Q: The target is an LptE family protein, with this sequence: MRCLIQQSLWVLLAACVAASWGCGVYTPYGAQTAGAKTFSVDYFTPIAPLAGPEVGQKFTEALKDLIQRQSTLRWVTEGGDIQYSGRIVGYEVSTSAVSGGQEVASQNRLTMQVQVQYGHMMEPDLAFERTFSRFADFPATSDLFDVEQELVDEINEQLTQEVFNASLGNW

The starting binder is a nanobody, numbered sequentially along its chain: EVQLVESGGGQVETGGSLRLSCQASGSISSIKFMAWFRQRPGKEREFVATINIGNGRTTYGSSVKGRFTISRDNAKSTVYLQMNSLKPEDTAVYYCYAFLRLGRSWGQGTQVTVSS

The predicted pose of the binder on its target:
């Protein structure tokens, strides 16, 4: 009696574990790969006068990381079935708010513009070249140098999501 | 910018072979991959074969797999399409395509005609 009950308990536990594994059909959110299995992201060269090499590197890494998290594509260093490349073409600070009617800035805005080249080795009609633009605001009392990395991270989250939606999103 | 010139097109009988060439010139170091596409009479342009310039990886359309081979000669900046066991349905204008770091380029096309 106890051996039969114990055997039944292990069978039930095994069935629950198997059912849990069978319930795990992982469908990536919104990714449309059109038969591609791999992707690569070239370094996005900063050509905007105020964008240093780190700005290009951070965007490049952010895009790679997003695609890895949000798709079934495997990253390769170069020569992916899907390929991203481009340039940082805008990197500007402007006044986004003023106070007191004396034109004293109370908010500044960092705007980043990225020209993206997207290609698919087997689907040339999916390819595009498009410029994406996003921004983050910061207090005018803050020096850009002190907050720049946090702003770039915030902007990159927005930019990479737009690039993902344009290239791998469901249309 | 990159210029692409196809050659090697012509007329051949069913079961025959033909080799297309695509020579690239200009900013050829910017080329990421090269491909062949074709447009059959009354059809939209379709994928034939592609070769990744960086790692040499190739991929083929299902209708040509096993019959066509894409290859390259880096010294001549040339990509080839070897077409074997040709069928009348392979009759098309064949286009060379290059995907660049920035931009894309198409060749002018070369006619391949496979007679019955």
């Amino acid at each position: 009696m106890r051996c039969l009950i114990q055997q039944s308990l292990w069978v039930l536990l095994a069935a629950c574990v198997a059912a849990s594994w069978g319930c795990g059909v992982y469908t990536p959110y919104g990714a449309q790969t059109a038969g591609a299995k791999t992707f690569s992201v070239d370094y996005f060269t900063p050509i905007a006068p105020l964008a240093g090499p780190e700005v290009g590197q951070k965007f490049t890494e952010a895009l790679k990381d997003l695609i890895q998290r949000q798709s079934t594509l495997r990253w390769v260093t170069e020569g992916g079935d899907i390929q991203y490349s481009g340039r940082i073409v805008g990197y500007e600070v402007s006044t986004s708010a003023v106070s007191g009617g004396q034109e004293v800035a109370s908010q500044n805005r960092l705007t980043m513009q990225v020209q993206v080249q997207y290609g698919h080795m087997m689907e040339p009609d999916l390819a595009f070249e498009r410029t994406f633009s996003r921004f983050a605001d910061f207090p005018a009392t803050s020096d850009l140098f002190d907050v720049e990395q946090e702003l770039v991270d915030e902007i990159n989250e927005q930019l990479t999501q737009e690039v993902f939606n344009a290239s791998l999103g469901n249309w | 910018e990159v210029q692409l010139v196809e050659s090697g097109g012509g007329q051949v009988e069913t079961g025959g072979s033909l080799r297309l060439s695509c020579q690239a010139s200009g900013s050829i170091s910017s080329i990421k991959f090269m491909a062949w596409f074709r447009q059959r009479p009354g059809k939209e342009r379709e994928f034939v074969a592609t070769i990744n310039i960086g790692n040499g990886r190739t991929t083929y359309g299902s209708s040509v797999k096993g019959r066509f081979t894409i290859s390259r000669d880096n010294a001549k900046s040339t990509v080839y399409l070897q077409m074997n066991s040709l069928k009348p349905e392979d009759t098309a204008v064949y286009y060379c395509y290059a995907f660049l770091r920035l931009g894309r380029s198409w060749g002018q096309g070369t006619q391949v005609t496979v007679s019955s």

A: All the structures and binding outcomes discussed here come from computation, not measurement.

Q: The first round changes the binder's leucine 102 to glutamine, in CDR3. What happens?

A: Leu102 rests against the target's Arg87. The edit is predicted to destabilize the complex, so the starting design remains the baseline, the best design so far. Gln102 hydrogen-bonds to Arg87, but the binder's Arg101 loses its bond to the backbone of target Gly86. The new polar contact may not repay the lost packing and the disturbance next door.

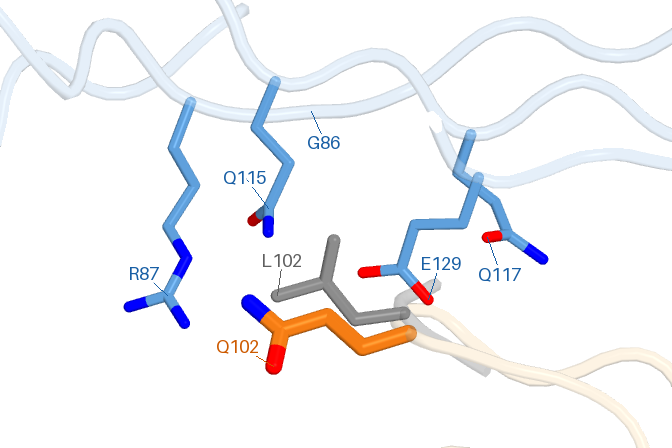
Leucine 102 to glutamine, with the old side chain in gray, the new one in orange and target residues, including Gly86 and Arg87, in blue. The close-ups each come from a single predicted structure, whose polar contacts are dashed; the discussion ignores those that don't recur across predictions.

Q: What about arginine 57 to tyrosine, in CDR2?

A: Arg57 forms a salt bridge with the target's Asp81. Predicted stability is about the same, and the baseline stays. Tyr57 only grazes Asp81, which suggests that the salt bridge contributes little overall.

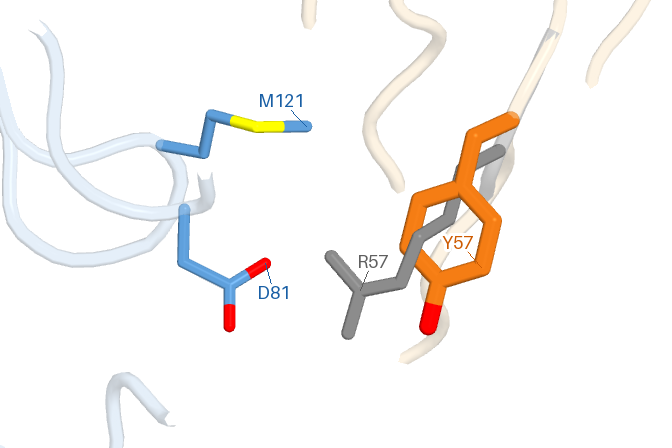
Arginine 57 to tyrosine, near target Asp81 and Met121.

Q: And glycine 103 to threonine, in CDR3?

A: The backbone of Gly103 hydrogen-bonds to the target's Gln117. Threonine is predicted to destabilize the complex severely and is dropped. This variant cannot be placed reliably on the target. The loop may need glycine's small size or its unusual range of backbone angles.

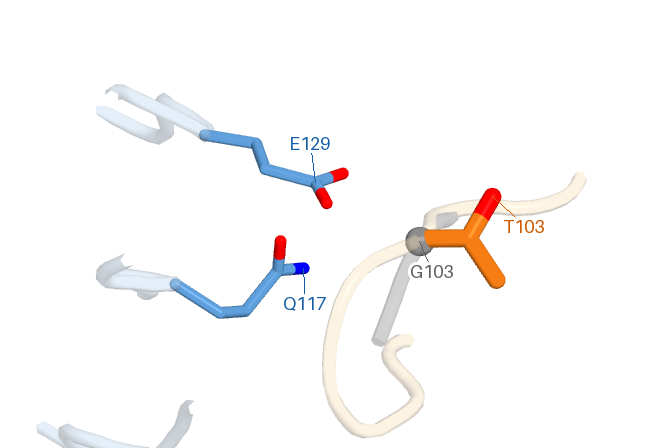
Glycine 103 to threonine, overlaid on the baseline pose beside target Gln117 and Glu129.

Q: How does arginine 104 to glutamate fare?

A: Arg104, also in CDR3, lies against the target's Ala127 and hydrogen-bonds to its backbone. Reversing the charge is predicted to destabilize the complex, so arginine stays. Glu104 scarcely reaches target Pro124 and Ala127, and the binder's Arg101 loses its bond to the backbone of target Tyr43. A negative charge may be unwelcome near the target's Glu129.

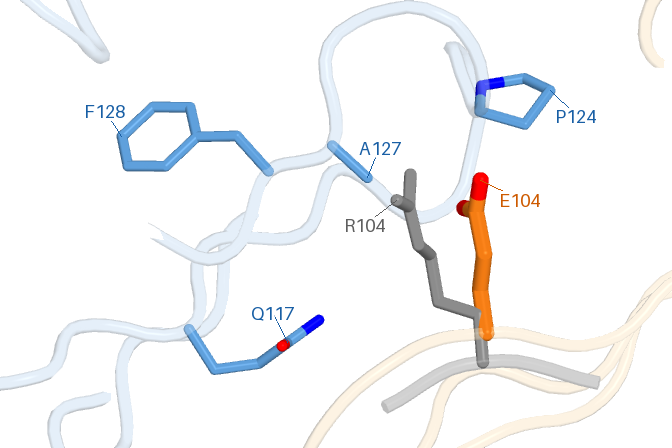
Arginine 104 to glutamate, with target Pro124, Ala127 and Phe128.

Q: What does phenylalanine 99 to leucine do?

A: Phe99, in CDR3, lies across the target's strand at Gln117, Tyr118 and Gly119. The edit is predicted to destabilize the complex greatly and is not kept. No trustworthy pose emerges, but leucine plausibly cannot cover the strand as a broad, flat ring does.

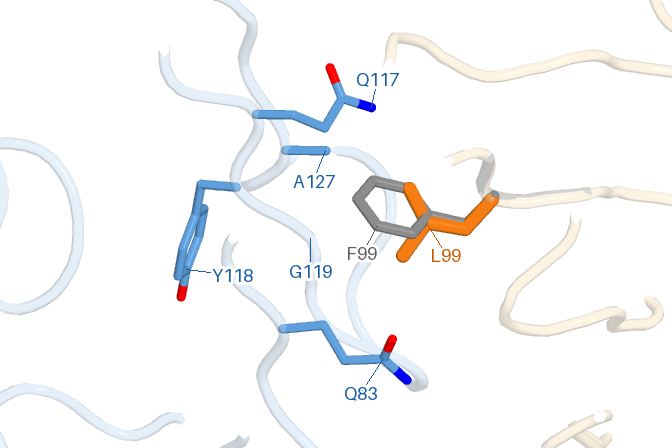
Phenylalanine 99 to leucine, overlaid on the baseline pose by target Gln117, Tyr118 and Gly119.

Q: What comes of arginine 101 to histidine, in the same loop?

A: Arg101 forms a salt bridge with target Asp42 and hydrogen-bonds to target Thr45 and the backbones of Tyr43 and Gly86. Its own backbone bonds to target Ser85. The edit is predicted to leave stability essentially unchanged, so the baseline holds. His101 hydrogen-bonds to Asp42, keeps the backbone bond to Ser85 and leans against that residue, which apparently makes up for arginine's wider network.

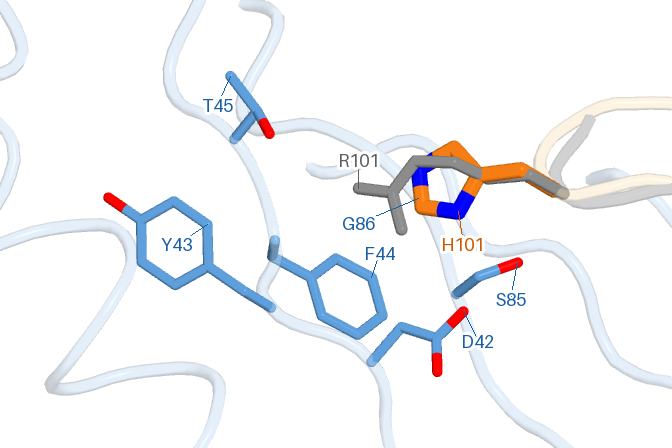
Arginine 101 to histidine, among target Asp42, Tyr43, Thr45 and Ser85.

Q: And its neighbor, leucine 100 to threonine?

A: Leu100 makes only glancing contact with the target's Ser85 and Gln117. Threonine is predicted to destabilize the complex sharply, and leucine stays. The variant has no dependable pose, and the old contacts do not explain so large an effect. Perhaps leucine supports the shape of CDR3.

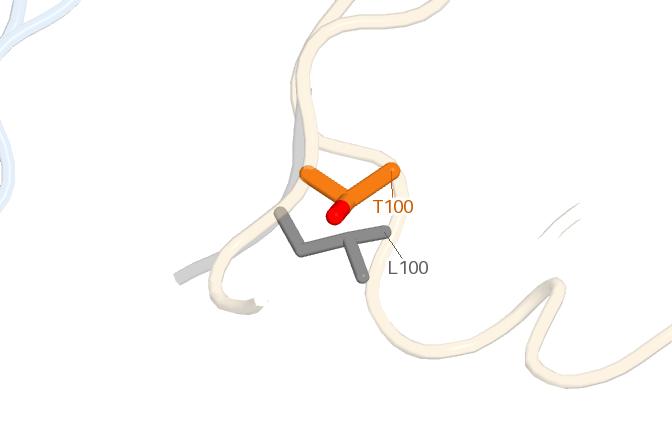
Leucine 100 to threonine, with no target residue close enough to draw.

Q: In CDR1, what happens with lysine 32 to tyrosine?

A: Lys32 makes a salt bridge with the target's Asp42. This edit is predicted to destabilize the complex and is set aside. Tyr32 hydrogen-bonds to Asp42 and contacts it and target Gln83, while the binder's Arg101 gains a backbone bond to target Gln117. However, binder Asn52 and Arg101 lose bonds to the target's backbone at Gly79, Tyr43 and Gly86. Besides removing a charge pair, the ring may nudge nearby loops out of place.

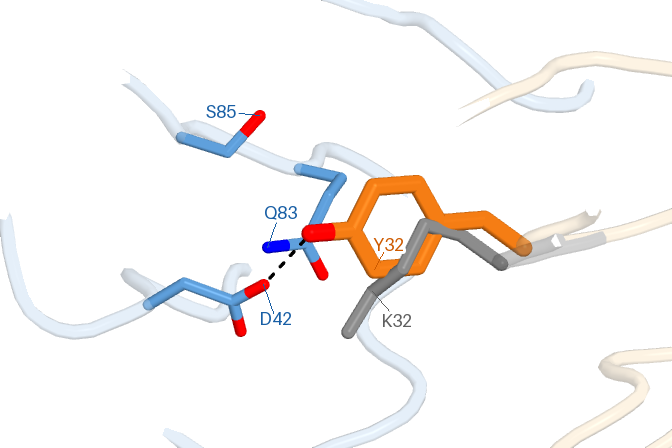
Lysine 32 to tyrosine, beside target Asp42, Gln83 and Ser85.

Q: What about leucine 102 to phenylalanine?

A: Leu102 sits against the target's Arg87. The swap is predicted neither to stabilize nor to destabilize the complex appreciably, so it is not adopted. Phe102 covers target Gly86 and Arg87, while binder Thr59 loses contact with target Met122. Taken with the glutamine result, this suggests that nonpolar character matters more here than exact shape.

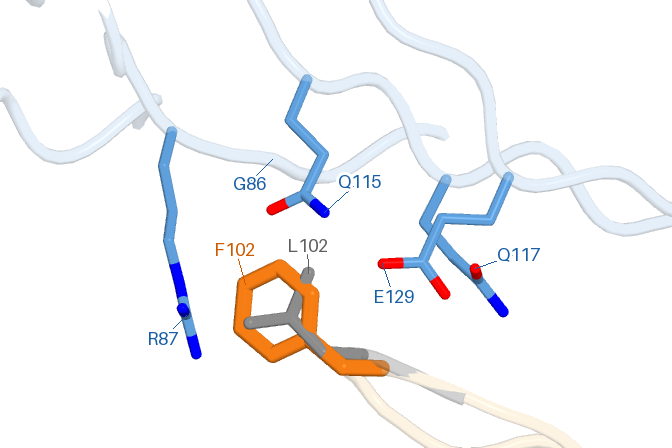
Leucine 102 to phenylalanine, next to target Gly86 and Arg87.

Q: How does arginine 101 to glycine turn out?

A: Arg101 has its polar network with target Asp42, Tyr43, Thr45, Ser85 and Gly86. Removing the side chain is predicted to destabilize the complex, and the baseline stands. Gly101 makes just a backbone bond to target Gln117, which binder Phe99 and Gly103 no longer engage. Binder Arg104 gains a bond to the backbone of target Pro124, but binder Thr59 leaves target Met122. Since histidine is tolerated, the position probably needs a side chain that reaches the target and steadies the loop.

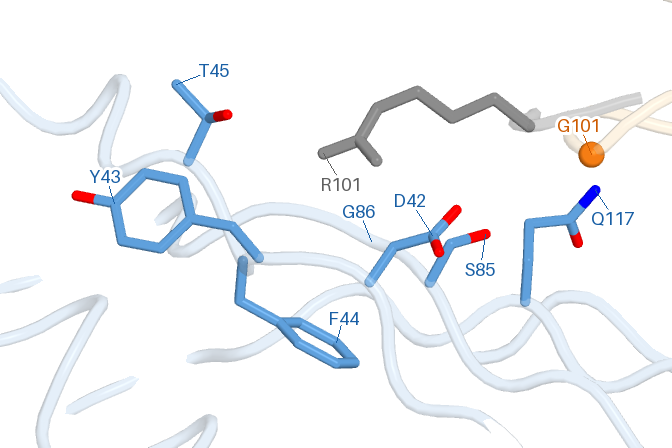
Arginine 101 to glycine, with target Asp42, Ser85 and Gln117.

Q: And arginine 104 to lysine?

A: Arg104 touches the target's Ala127 and bonds to its backbone. Predicted stability hardly moves, leaving the baseline as it is. Lys104 merely brushes target Pro124 and Ala127, and binder Asn52 loses its packing against target Gly79. Arginine's hydrogen bond thus seems dispensable, pointing to charge as glutamate's likelier problem.

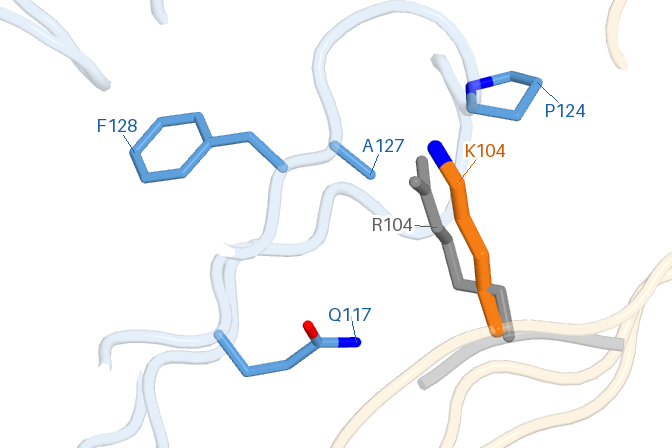
Arginine 104 to lysine, near target Pro124 and Ala127.

Q: What follows from phenylalanine 99 to tyrosine?

A: Phe99 covers the target's strand from Gln117 to Gly119. The added hydroxyl is predicted to destabilize the complex, so phenylalanine stays. The binder adopts a different pose, with Tyr99 against target Glu54 and Phe145 and hydrogen-bonded to target Glu148. The original site may lack room or a bonding partner for the hydroxyl.

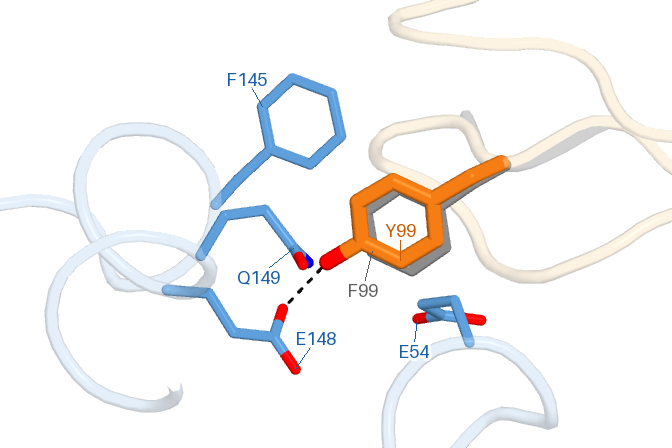
Phenylalanine 99 to tyrosine, with the old binder overlaid on the new pose near target Glu54, Phe145 and Glu148.

Q: What does threonine 59 to tryptophan do, in CDR2?

A: Thr59 contacts the target's Met122. Tryptophan is predicted to stabilize the complex, and this variant becomes the baseline. Trp59 also rests on Met122, but the surrounding contacts shift. Binder Phe47 moves from Met122 to target Pro124, binder Phe33 also reaches Pro124, and binder Phe37 gains target Asp125. Binder Asn52 and Trp106 lose packing against target Gly79 and Pro124, respectively. A large aromatic ring suits methionine's polarizable side chain, though the rearrangement may also contribute.

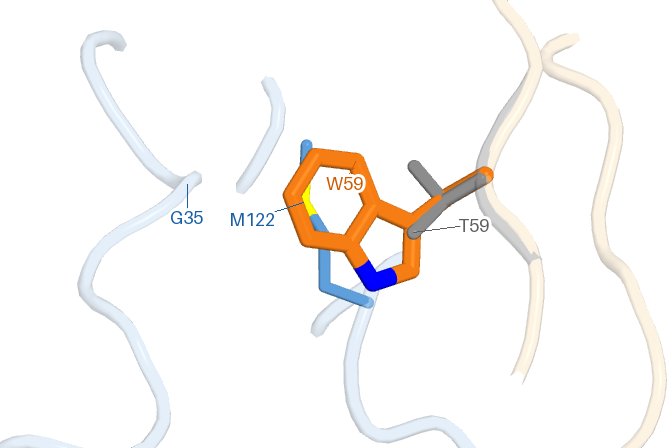
Threonine 59 to tryptophan, with the old binder overlaid on the new pose near target Gly35 and Met122.

Q: On that baseline, what about phenylalanine 33 to methionine, in CDR1?

A: Phe33 now touches the target's His120, Met121 and Pro124. The edit is predicted to stabilize the complex and is carried forward with Trp59. Met33 settles against target Gln83 and Met121. Binder Arg57 gains contact with Met121 and binder Arg101 forms a salt bridge with target Asp42 in this model, while binder Tyr97 loses Pro124. A flexible chain may fit this surface more easily than a rigid ring.

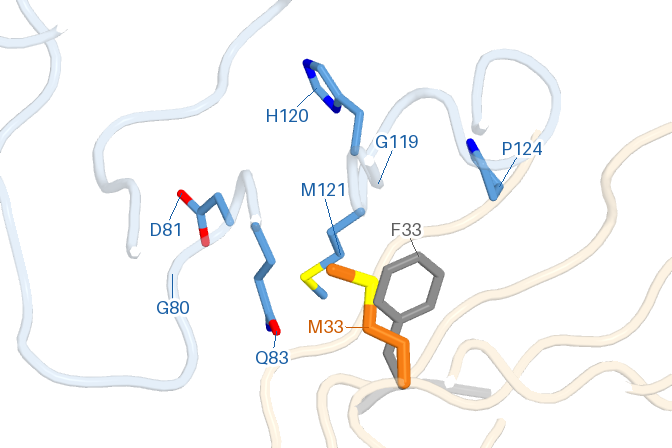
Phenylalanine 33 to methionine, among target Gln83, His120, Met121 and Pro124.

Q: How does arginine 104 to phenylalanine fare?

A: Arg104 still rests on the target's Ala127 and bonds to its backbone. Phenylalanine is predicted to stabilize the complex, so it joins the baseline. The ring spreads over target Gln117, Ala127, Phe128 and Glu129. That broader packing probably outweighs a hydrogen bond that lysine also manages without.

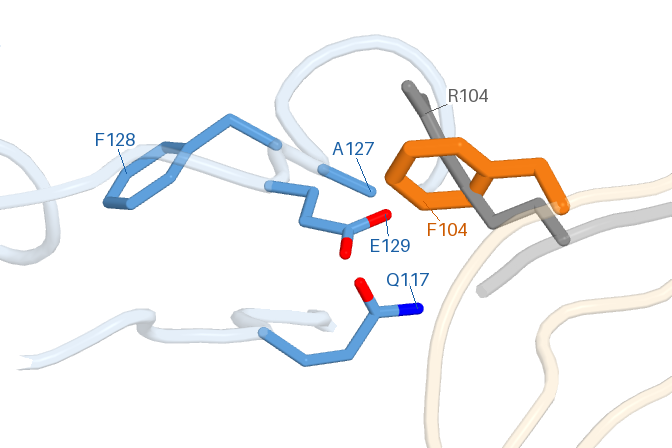
Arginine 104 to phenylalanine, with target Gln117, Ala127, Phe128 and Glu129.

Q: What happens in the round with phenylalanine 99 to glutamine?

A: In this baseline, Phe99 contacts target Ala127 as well as Gln117, Tyr118 and Gly119. Glutamine is predicted to destabilize the complex and is discarded. It only skims that surface, and binder Leu100 loses a backbone bond to Gln117, although binder Met33 gains contact with target His120. Together with leucine and tyrosine, this suggests that the site prefers a side chain both flat and nonpolar.

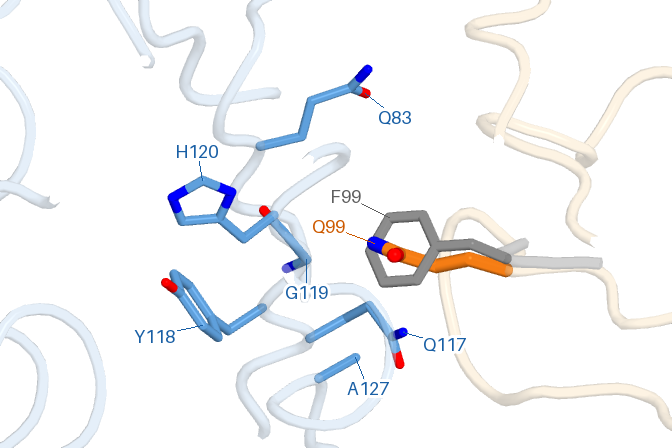
Phenylalanine 99 to glutamine, by target Gln117, Tyr118, Gly119 and Ala127.

Q: And phenylalanine 104 to threonine?

A: Phe104 lies over the target's Gln117, Ala127, Phe128 and Glu129. The edit is predicted to destabilize the complex, so the ring stays. Thr104 retains only a faint contact with Gln117 and is probably too short to span the patch.

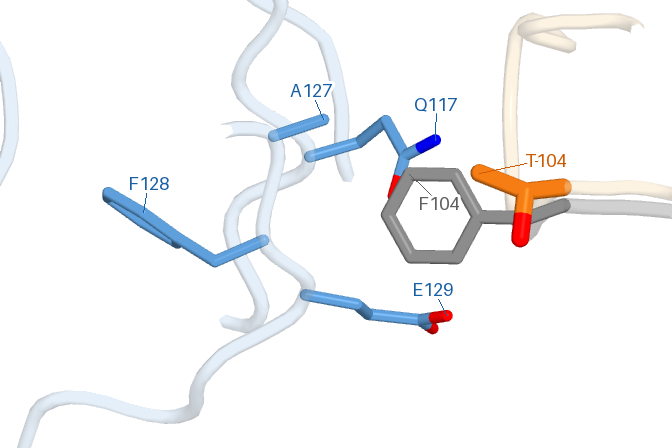
Phenylalanine 104 to threonine, near target Gln117, Ala127, Phe128 and Glu129.

Q: Which design comes out best overall?

A: It combines threonine 59 to tryptophan, phenylalanine 33 to methionine and arginine 104 to phenylalanine, which together are predicted to stabilize the complex greatly relative to the start. Its interface is modelled with confidence, and its sequence is: EVQLVESGGGQVETGGSLRLSCQASGSISSIKMMAWFRQRPGKEREFVATINIGNGRTWYGSSVKGRFTISRDNAKSTVYLQMNSLKPEDTAVYYCYAFLRLGFSWGQGTQVTVSS

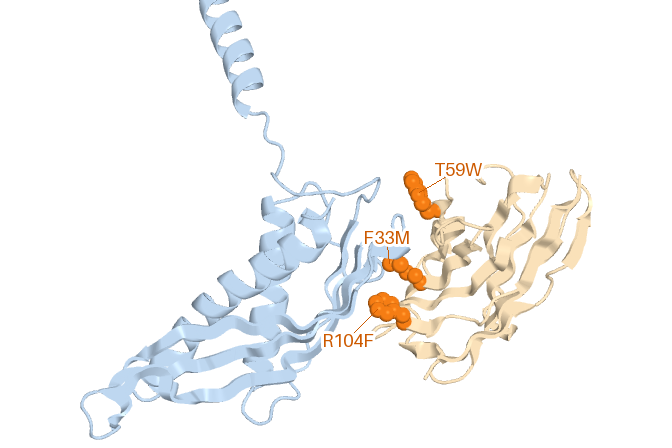
The whole final complex, with the target in pale blue, the binder in pale orange and side chains that differ from the start as orange spheres.

Q: What does this target want from a binder?

A: The predictions favor a CDR3 that lies closely against the target's strands. Binder Phe99 covers target Gln117 to Gly119, binder Phe104 covers target Ala127 to Glu129, and the loop's backbone bonds to target Ser85 and Gln117. Within that loop, they favor keeping Leu100 and Gly103, with arginine or histidine at 101 and a nonpolar residue at 102.

Around the target's Met121, Met122 and Pro124, they favor hydrophobic cover from the binder's flexible Met33, large Trp59 and framework residues Phe37 and Phe47. Binder Lys32 is preferred to tyrosine opposite target Asp42, whereas the salt bridge from binder Arg57 appears replaceable.

The binder edits predicted to cost most are leucine at 99 and threonine at 100 or 103. The predictions also disfavor tyrosine or glutamine at 99, glycine at 101, glutamine at 102, and glutamate or threonine at 104.